Scientist: Which surface of the target does this binder cover?

Colleague: A largely hydrophobic patch formed by helices and an exposed strand edge on a phage tail assembly protein from Nitratidesulfovibrio. The 72-residue minibinder lays its first helix over the patch and pairs its first strand with that edge. All structures and binding outcomes here are computed, and none has been measured.

Scientist: The target sequence, possibly one domain of the protein, is: MEPKILKLKHPVGSGETAITELEFKGPLKGKHMKGVPAYGSLICMEHILMVGGRLCNQPPSVMNELQAEDMQAAIAITSGFLEGGPTIGQPPSE

The starting binder is: GKPVTFKDIIAVMARAYAILRENGASKAMIPLSNPNFVVLEIPKVKDPEARAELERLKRMLKRMIKQYIRQQ

Modelled complex:
């Protein structure tokens, strides 16, 4: 899956080190899923946000500071990578 | 009607999650196999308007998951 870029409406941090965009890079790998249940149909928003942070190489301290619109957008992009995976993104009754 | 997709469910969950986070809560999870186990951390939210919106979103999620399961 091609990388996805999210331009943040509300950058995280300030000054020269502010995060102004997130680049989500696939494919989804085991390292992105560490500590995240991959057991079928359970959806936990905190876990999706954590996977999103790993796909864009940002720590929880950055992802948890995203304002609502940016957080929703990051979750949406991450769900696209998860839906492409056979374990988490698949419908329960394949 | 229009089919309910995984992305539709995630979008509604993300909105609920954002409201929870703005109100000092964070637990938002669902098992797609059983709509009766939708979990939003509503009791931790003090603002009555936020609680009402979360209850509305919870009802919407249960309906969407039920439809999603039927489509599979």
């Amino acid at each position: 899956m091609e990388p996805k870029i999210l331009k943040l409406k509300h950058p995280v941090g300030s000054g020269e080190t502010a995060i102004t965009e997130l680049e989500f890079k696939g494919p989804l790998k085991g390292k992105h899923m560490k500590g995240v249940p991959a057991y079928g149909s359970l959806i936990c928003m905190e876990h999706i946000l954590m996977v999103g942070g790993r796909l864009c190489n940002q720590p929880p301290s950055v992802m948890n500071e995203l304002q609502a619109e940016d957080m929703q957008a990051a979750i949406a992009i991450t769900s696209g990578f998860l839906e492409g995976g056979p374990t988490i993104g698949q419908p329960p009754s394949e | 009607g229009k089919p309910v997709t995984f992305k539709d469910i995630i979008a509604v969950m993300a909105r609920a999650y954002a409201i929870l986070r703005e109100n000092g809560a964070s637990k938002a999870m669902i098992p797609l196999s059983n709509p009766n186990f939708v979990v939003l951390e509503i009791p931790k939210v003090k603002d009555p308007e936020a609680r009402a919106e979360l209850e509305r979103l919870k009802r919407m999620l249960k309906r969407m998951i039920k439809q999603y399961i039927r489509q599979q």

Each round edits the parent, the best binder so far. What comes of isoleucine 30 to arginine?

Colleague: Predicted affinity falls sharply. Ile30, in the binder's first strand, lies against target Ile43 and shares a backbone hydrogen bond with it. With arginine there is no reliable pose, probably because a long, charged side chain suits that hydrophobic neighbour poorly.

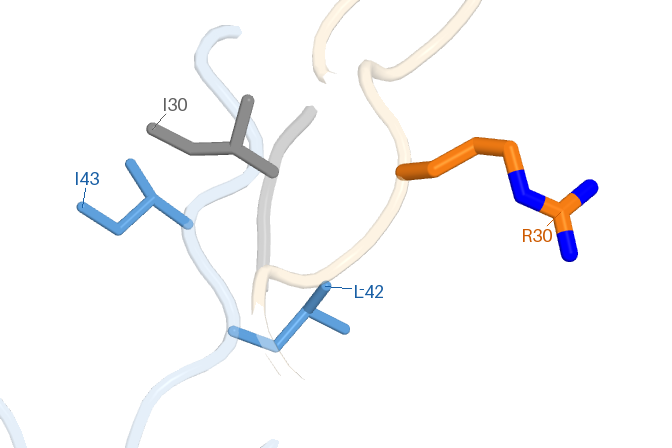
Isoleucine 30 to arginine, overlaid on the parent's pose, with the old side chain gray, the new one orange and target Leu42 and Ile43 blue. The close-ups each come from a single predicted structure, whose polar contacts are dashed; only those that persist from model to model count as bonds in the text.

Scientist: What about tyrosine 68 to tryptophan?

Colleague: Predicted binding is about the same, so the parent stays. This position is on the binder's second helix, where neither ring keeps a consistent contact with the target.

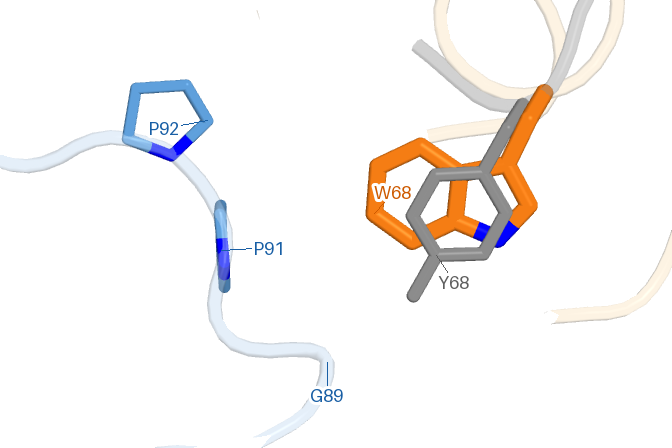
Tyrosine 68 to tryptophan, with target Gly89, Pro91 and Pro92.

Scientist: And tyrosine 17 to methionine?

Colleague: That is predicted to impair binding severely. Tyr17, on the binder's first helix, rests against target Met45, Met71 and Ile75. Methionine is hydrophobic too, yet the variant has no dependable placement, suggesting that a flexible chain cannot replace the broad ring.

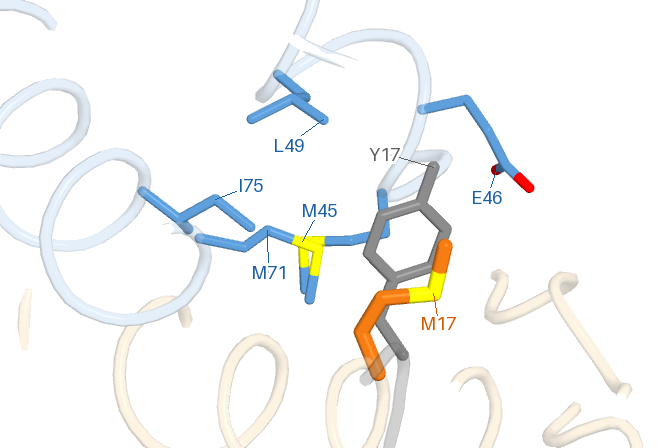
Tyrosine 17 to methionine, with target Met45, Met71 and Ile75.

Scientist: How does tyrosine 17 to leucine fare?

Colleague: Predicted affinity falls steeply, and the pose becomes uncertain. Leucine is shorter and probably cannot span target Met45, Met71 and Ile75 as the ring does.

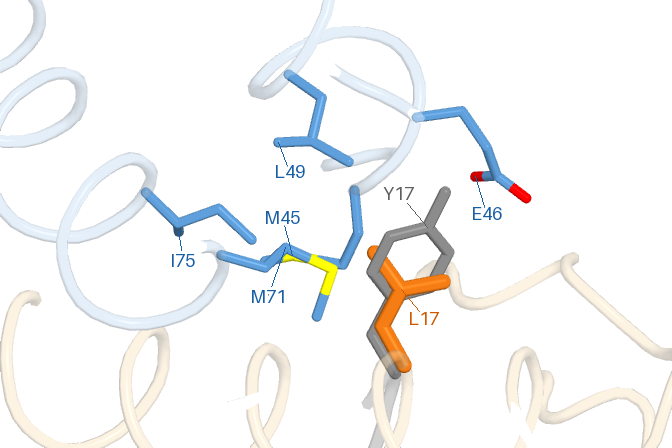
Tyrosine 17 to leucine, with target Met45, Met71 and Ile75.

Scientist: Tyrosine 17 to alanine?

Colleague: It is predicted to impair binding greatly, with no convincing complex. Trimming the side chain to a methyl group presumably leaves the space among those hydrophobic target residues empty.

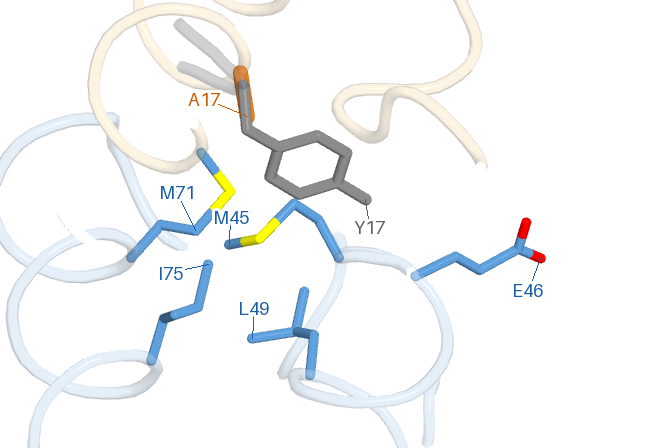
Tyrosine 17 to alanine, with target Met45, Met71 and Ile75.

Scientist: What does glutamate 22 to aspartate do?

Colleague: It leaves predicted affinity essentially unchanged and is not kept. Both acids only graze target Ala68 from the binder's first helix, so shortening the side chain seems to cost little.

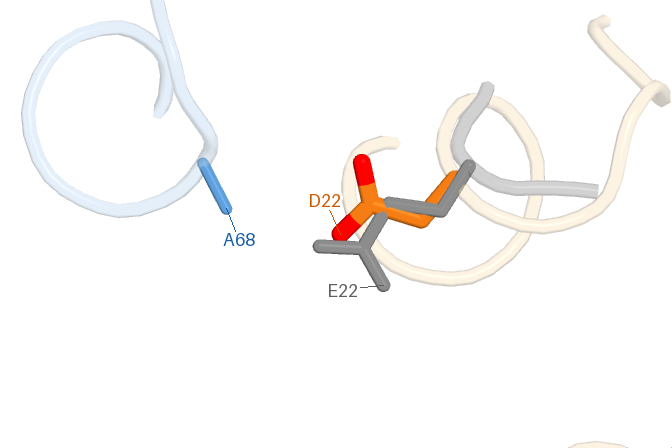
Glutamate 22 to aspartate, with target Ala68.

Scientist: And tyrosine 17 to valine?

Colleague: Predicted affinity falls far below the parent's. The ring's contacts with target Met45, Met71 and Ile75 give way to an uncertain pose. Together with methionine, leucine and alanine, this suggests that hydrophobicity is insufficient without tyrosine's size and shape.

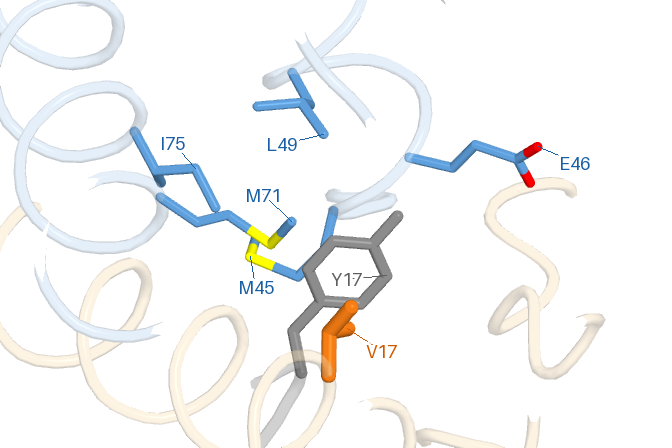
Tyrosine 17 to valine, overlaid on the parent's pose, with target Met45, Met71 and Ile75.

Scientist: What happens with alanine 14 to leucine?

Colleague: The edit is predicted to impair binding severely. Ala14, on the binder's first helix, fits against target Gln72 and Ile75. The leucine variant cannot be placed reliably, perhaps because the extra bulk holds the helices apart.

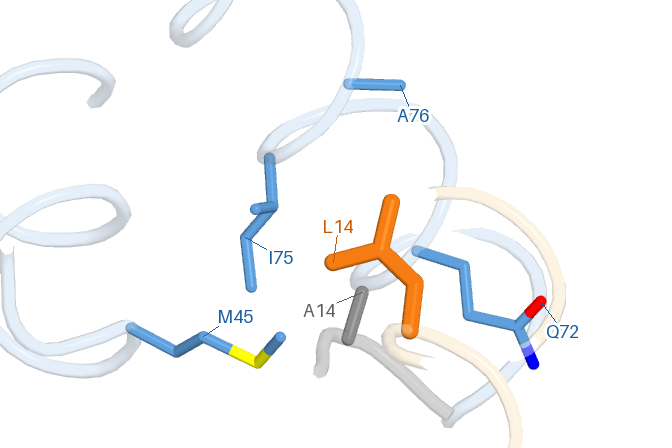
Alanine 14 to leucine, with target Met45, Gln72, Ile75 and Ala76.

Scientist: Alanine 18 to glutamate?

Colleague: There is a large fall in predicted affinity. Binder Ala18, one helical turn along, meets target Ala68 and Gln72, whereas glutamate yields no trustworthy pose. Its length, its charge or both may be hard to accommodate there.

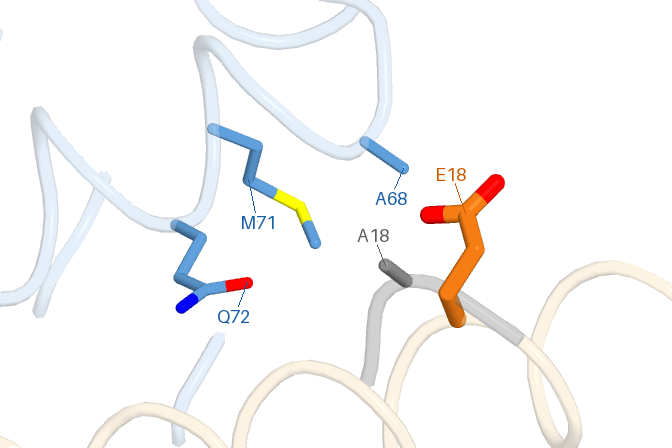
Alanine 18 to glutamate, with target Ala68, Met71 and Gln72.

Scientist: How about glutamate 22 to glutamine?

Colleague: Predicted binding holds steady, and the parent stays. Glutamine brushes target Ala68 just as glutamate does, so the charge appears unimportant at this peripheral position.

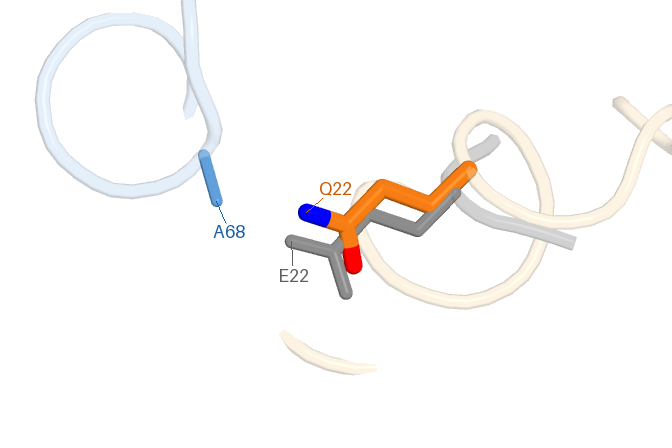
Glutamate 22 to glutamine, with target Ala68.

Scientist: And alanine 28 to tryptophan?

Colleague: Predicted affinity falls, though less drastically than in the earlier losses. Ala28, in the binder's first strand, touches target Met45, and their backbones are hydrogen bonded. Tryptophan leaves the pose in doubt, possibly because its bulk disturbs the strand pairing.

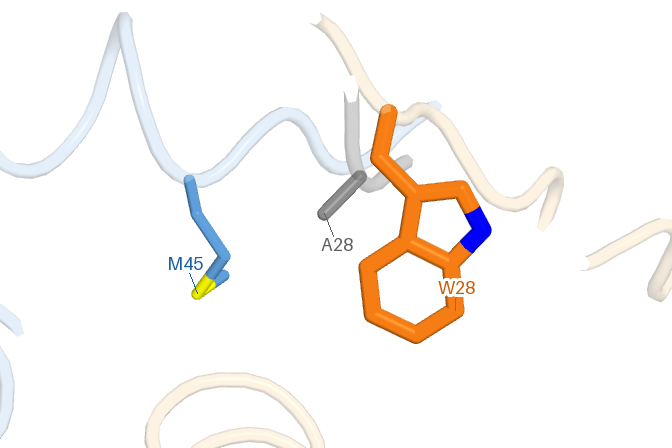
Alanine 28 to tryptophan, with target Met45.

Scientist: What of methionine 13 to isoleucine?

Colleague: That is predicted to impair binding greatly. Met13 reaches from the binder's first helix to target Met45, while isoleucine gives no settled arrangement. A shorter side chain that branches near the backbone may lack the necessary reach and flexibility.

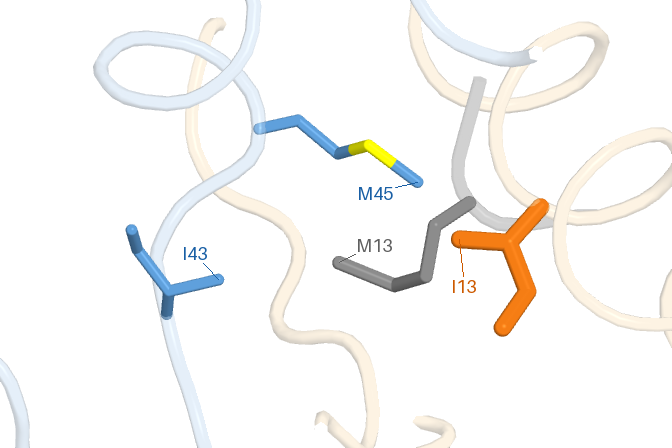
Methionine 13 to isoleucine, with target Ile43 and Met45.

Scientist: Alanine 18 to threonine?

Colleague: This edit is predicted to improve binding, and the variant becomes the parent. Threonine keeps alanine's contacts with target Ala68 and Gln72, reaches target Met71 and adds a hydrogen bond to Gln72. Unlike glutamate, it is compact and neutral, which plausibly lets it fit while offering a hydroxyl to the target's amide.

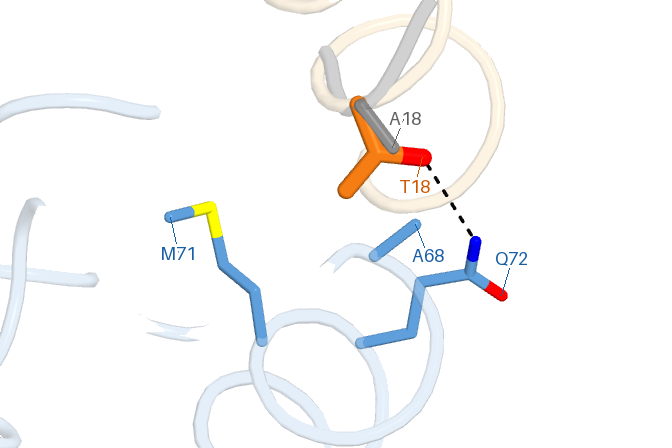
Alanine 18 to threonine, with target Ala68, Met71 and Gln72.

Scientist: On that parent, what does isoleucine 10 to arginine do?

Colleague: Predicted affinity falls sharply. Ile10, on the binder's first helix, contacts target Ile43 and Ser79 in the starting complex. Arginine produces no reliable pose, probably because it brings a large, charged group into a sheltered spot.

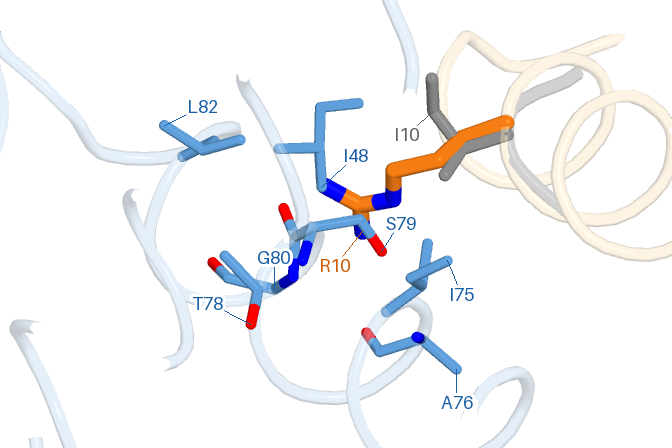
Isoleucine 10 to arginine, overlaid on the parent's pose, with target Ile75, Ser79 and Leu82.

Scientist: And alanine 14 to tryptophan?

Colleague: It is predicted to impair binding severely. Alanine's close fit against target Gln72 and Ile75 is replaced by an uncertain placement. As with leucine, crowding is the likely cause.

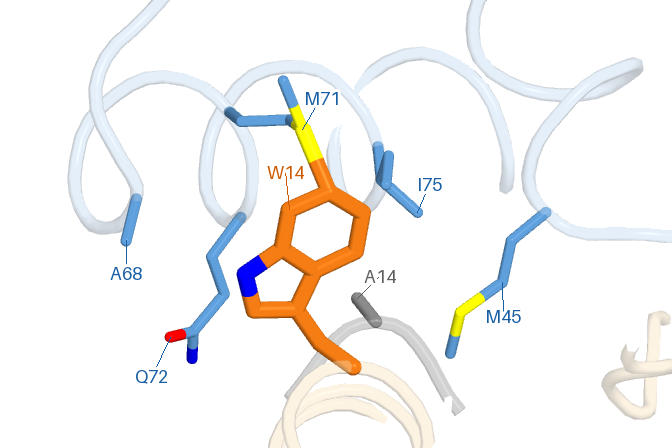
Alanine 14 to tryptophan, with target Met71, Gln72 and Ile75.

Scientist: What about alanine 14 to lysine?

Colleague: Predicted affinity falls a long way, with no credible pose. Lysine is flexible, but it probably still overfills the methyl group's space beside target Gln72 and Ile75, and it adds a charge.

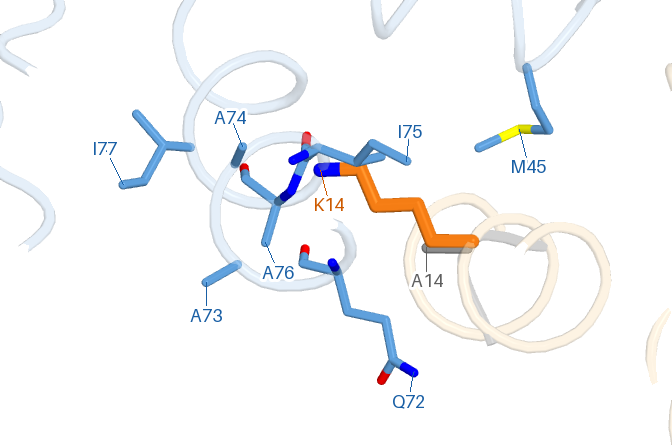
Alanine 14 to lysine, overlaid on the parent's pose, with target Gln72, Ile75 and Ala76.

Scientist: Threonine 5 to isoleucine?

Colleague: Predicted affinity hardly moves, so the edit is not carried forward. Neither residue in this binder loop engages the target steadily. Neighbouring binder Phe6 loses its contact with target Ser79, at no evident cost.

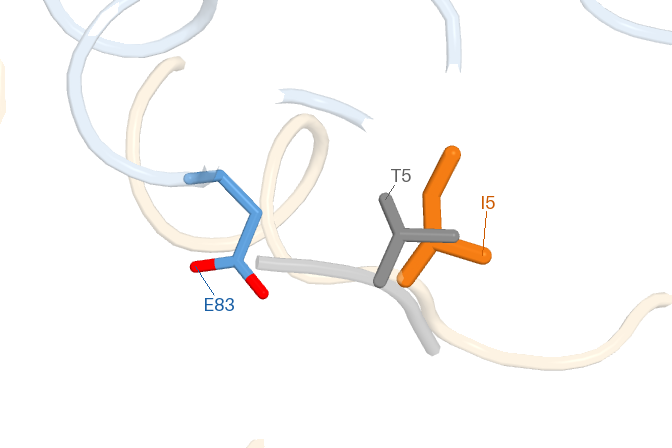
Threonine 5 to isoleucine, with target Glu83.

Scientist: How does alanine 14 to tyrosine fare?

Colleague: Predicted affinity falls steeply, and the binder has no dependable placement. Leucine, tryptophan, lysine and tyrosine differ in chemistry but are all much larger than alanine, which points to a size limit against target Gln72 and Ile75.

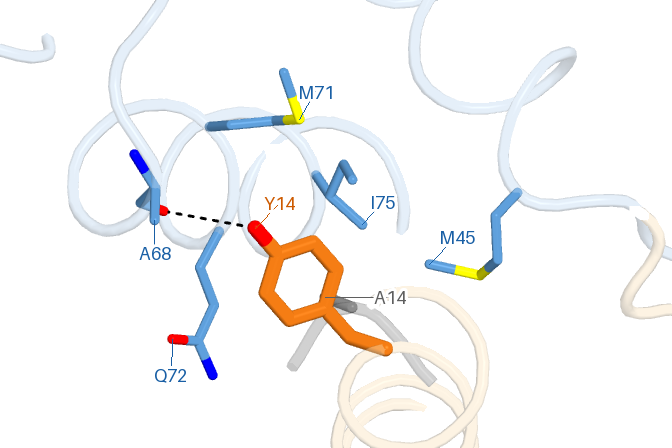
Alanine 14 to tyrosine, with target Met71, Gln72 and Ile75.

Scientist: And proline 31 to aspartate?

Colleague: Predicted affinity rises greatly, making this variant the parent. Pro31, in the binder's first strand, lies against target Leu42, whereas aspartate hydrogen bonds to target Ser41. Elsewhere, binder Phe37 gains contact with target Leu42, and binder Phe6 with target Leu82. A carboxylate suits a serine hydroxyl, and removing proline's ring may let the strand settle, but this round cannot separate those effects.

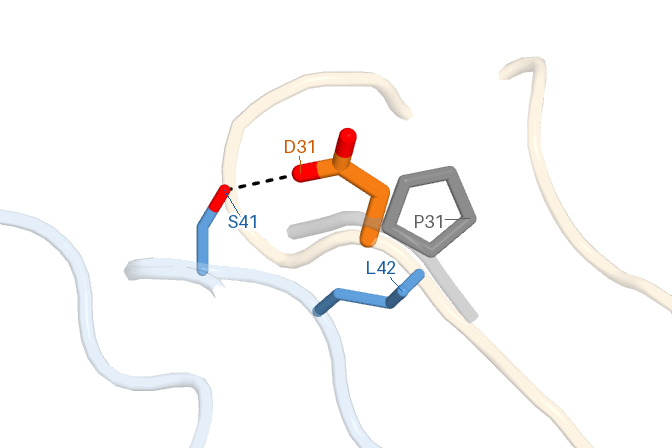
Proline 31 to aspartate, with target Ser41 and Leu42.

Scientist: Which design comes out best overall?

Colleague: The one carrying alanine 18 to threonine and proline 31 to aspartate. Its interface is confidently modelled, and its predicted binding is far better than the starting binder's.

Its sequence is: GKPVTFKDIIAVMARAYTILRENGASKAMIDLSNPNFVVLEIPKVKDPEARAELERLKRMLKRMIKQYIRQQ

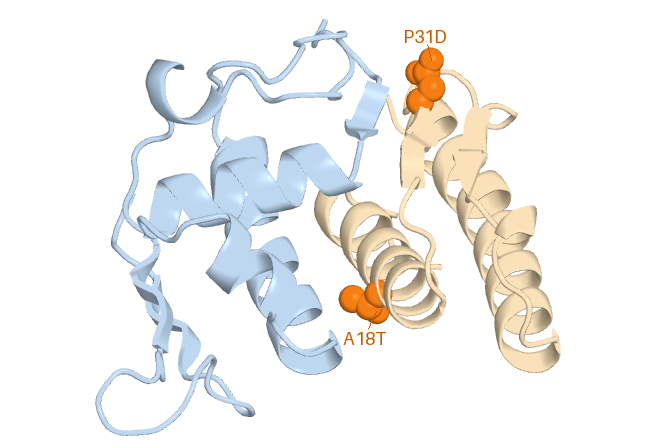
The whole final complex, with the target pale blue, the binder pale orange and the edited binder side chains, Thr18 and Asp31, as orange spheres.

Scientist: So what does this target want from a binder?

Colleague: The predictions favor a closely fitted helix beside a paired strand. On the binder's helix, that means hydrophobic Ile10, flexible Met13 against target Met45, tiny Ala14 against target Gln72 and Ile75, and Tyr17's broad ring against target Met45 and Met71. Along the binder's strand, they favor small Ala28 and hydrophobic Ile30, whose backbones pair with target Met45 and Ile43. Binder Phe6, Arg21, Met29 and Leu32 also make contacts, though no round tests them.

The predicted gains come from short polar side chains with a hydrogen-bond partner: binder Thr18 with target Gln72, and binder Asp31 with target Ser41. The edits at binder positions 5, 22 and 68 make little difference. The predictions argue against bulk at binder positions 14 and 28, long charged residues at 10, 18 and 30, isoleucine at 13, and smaller, nonaromatic side chains at 17.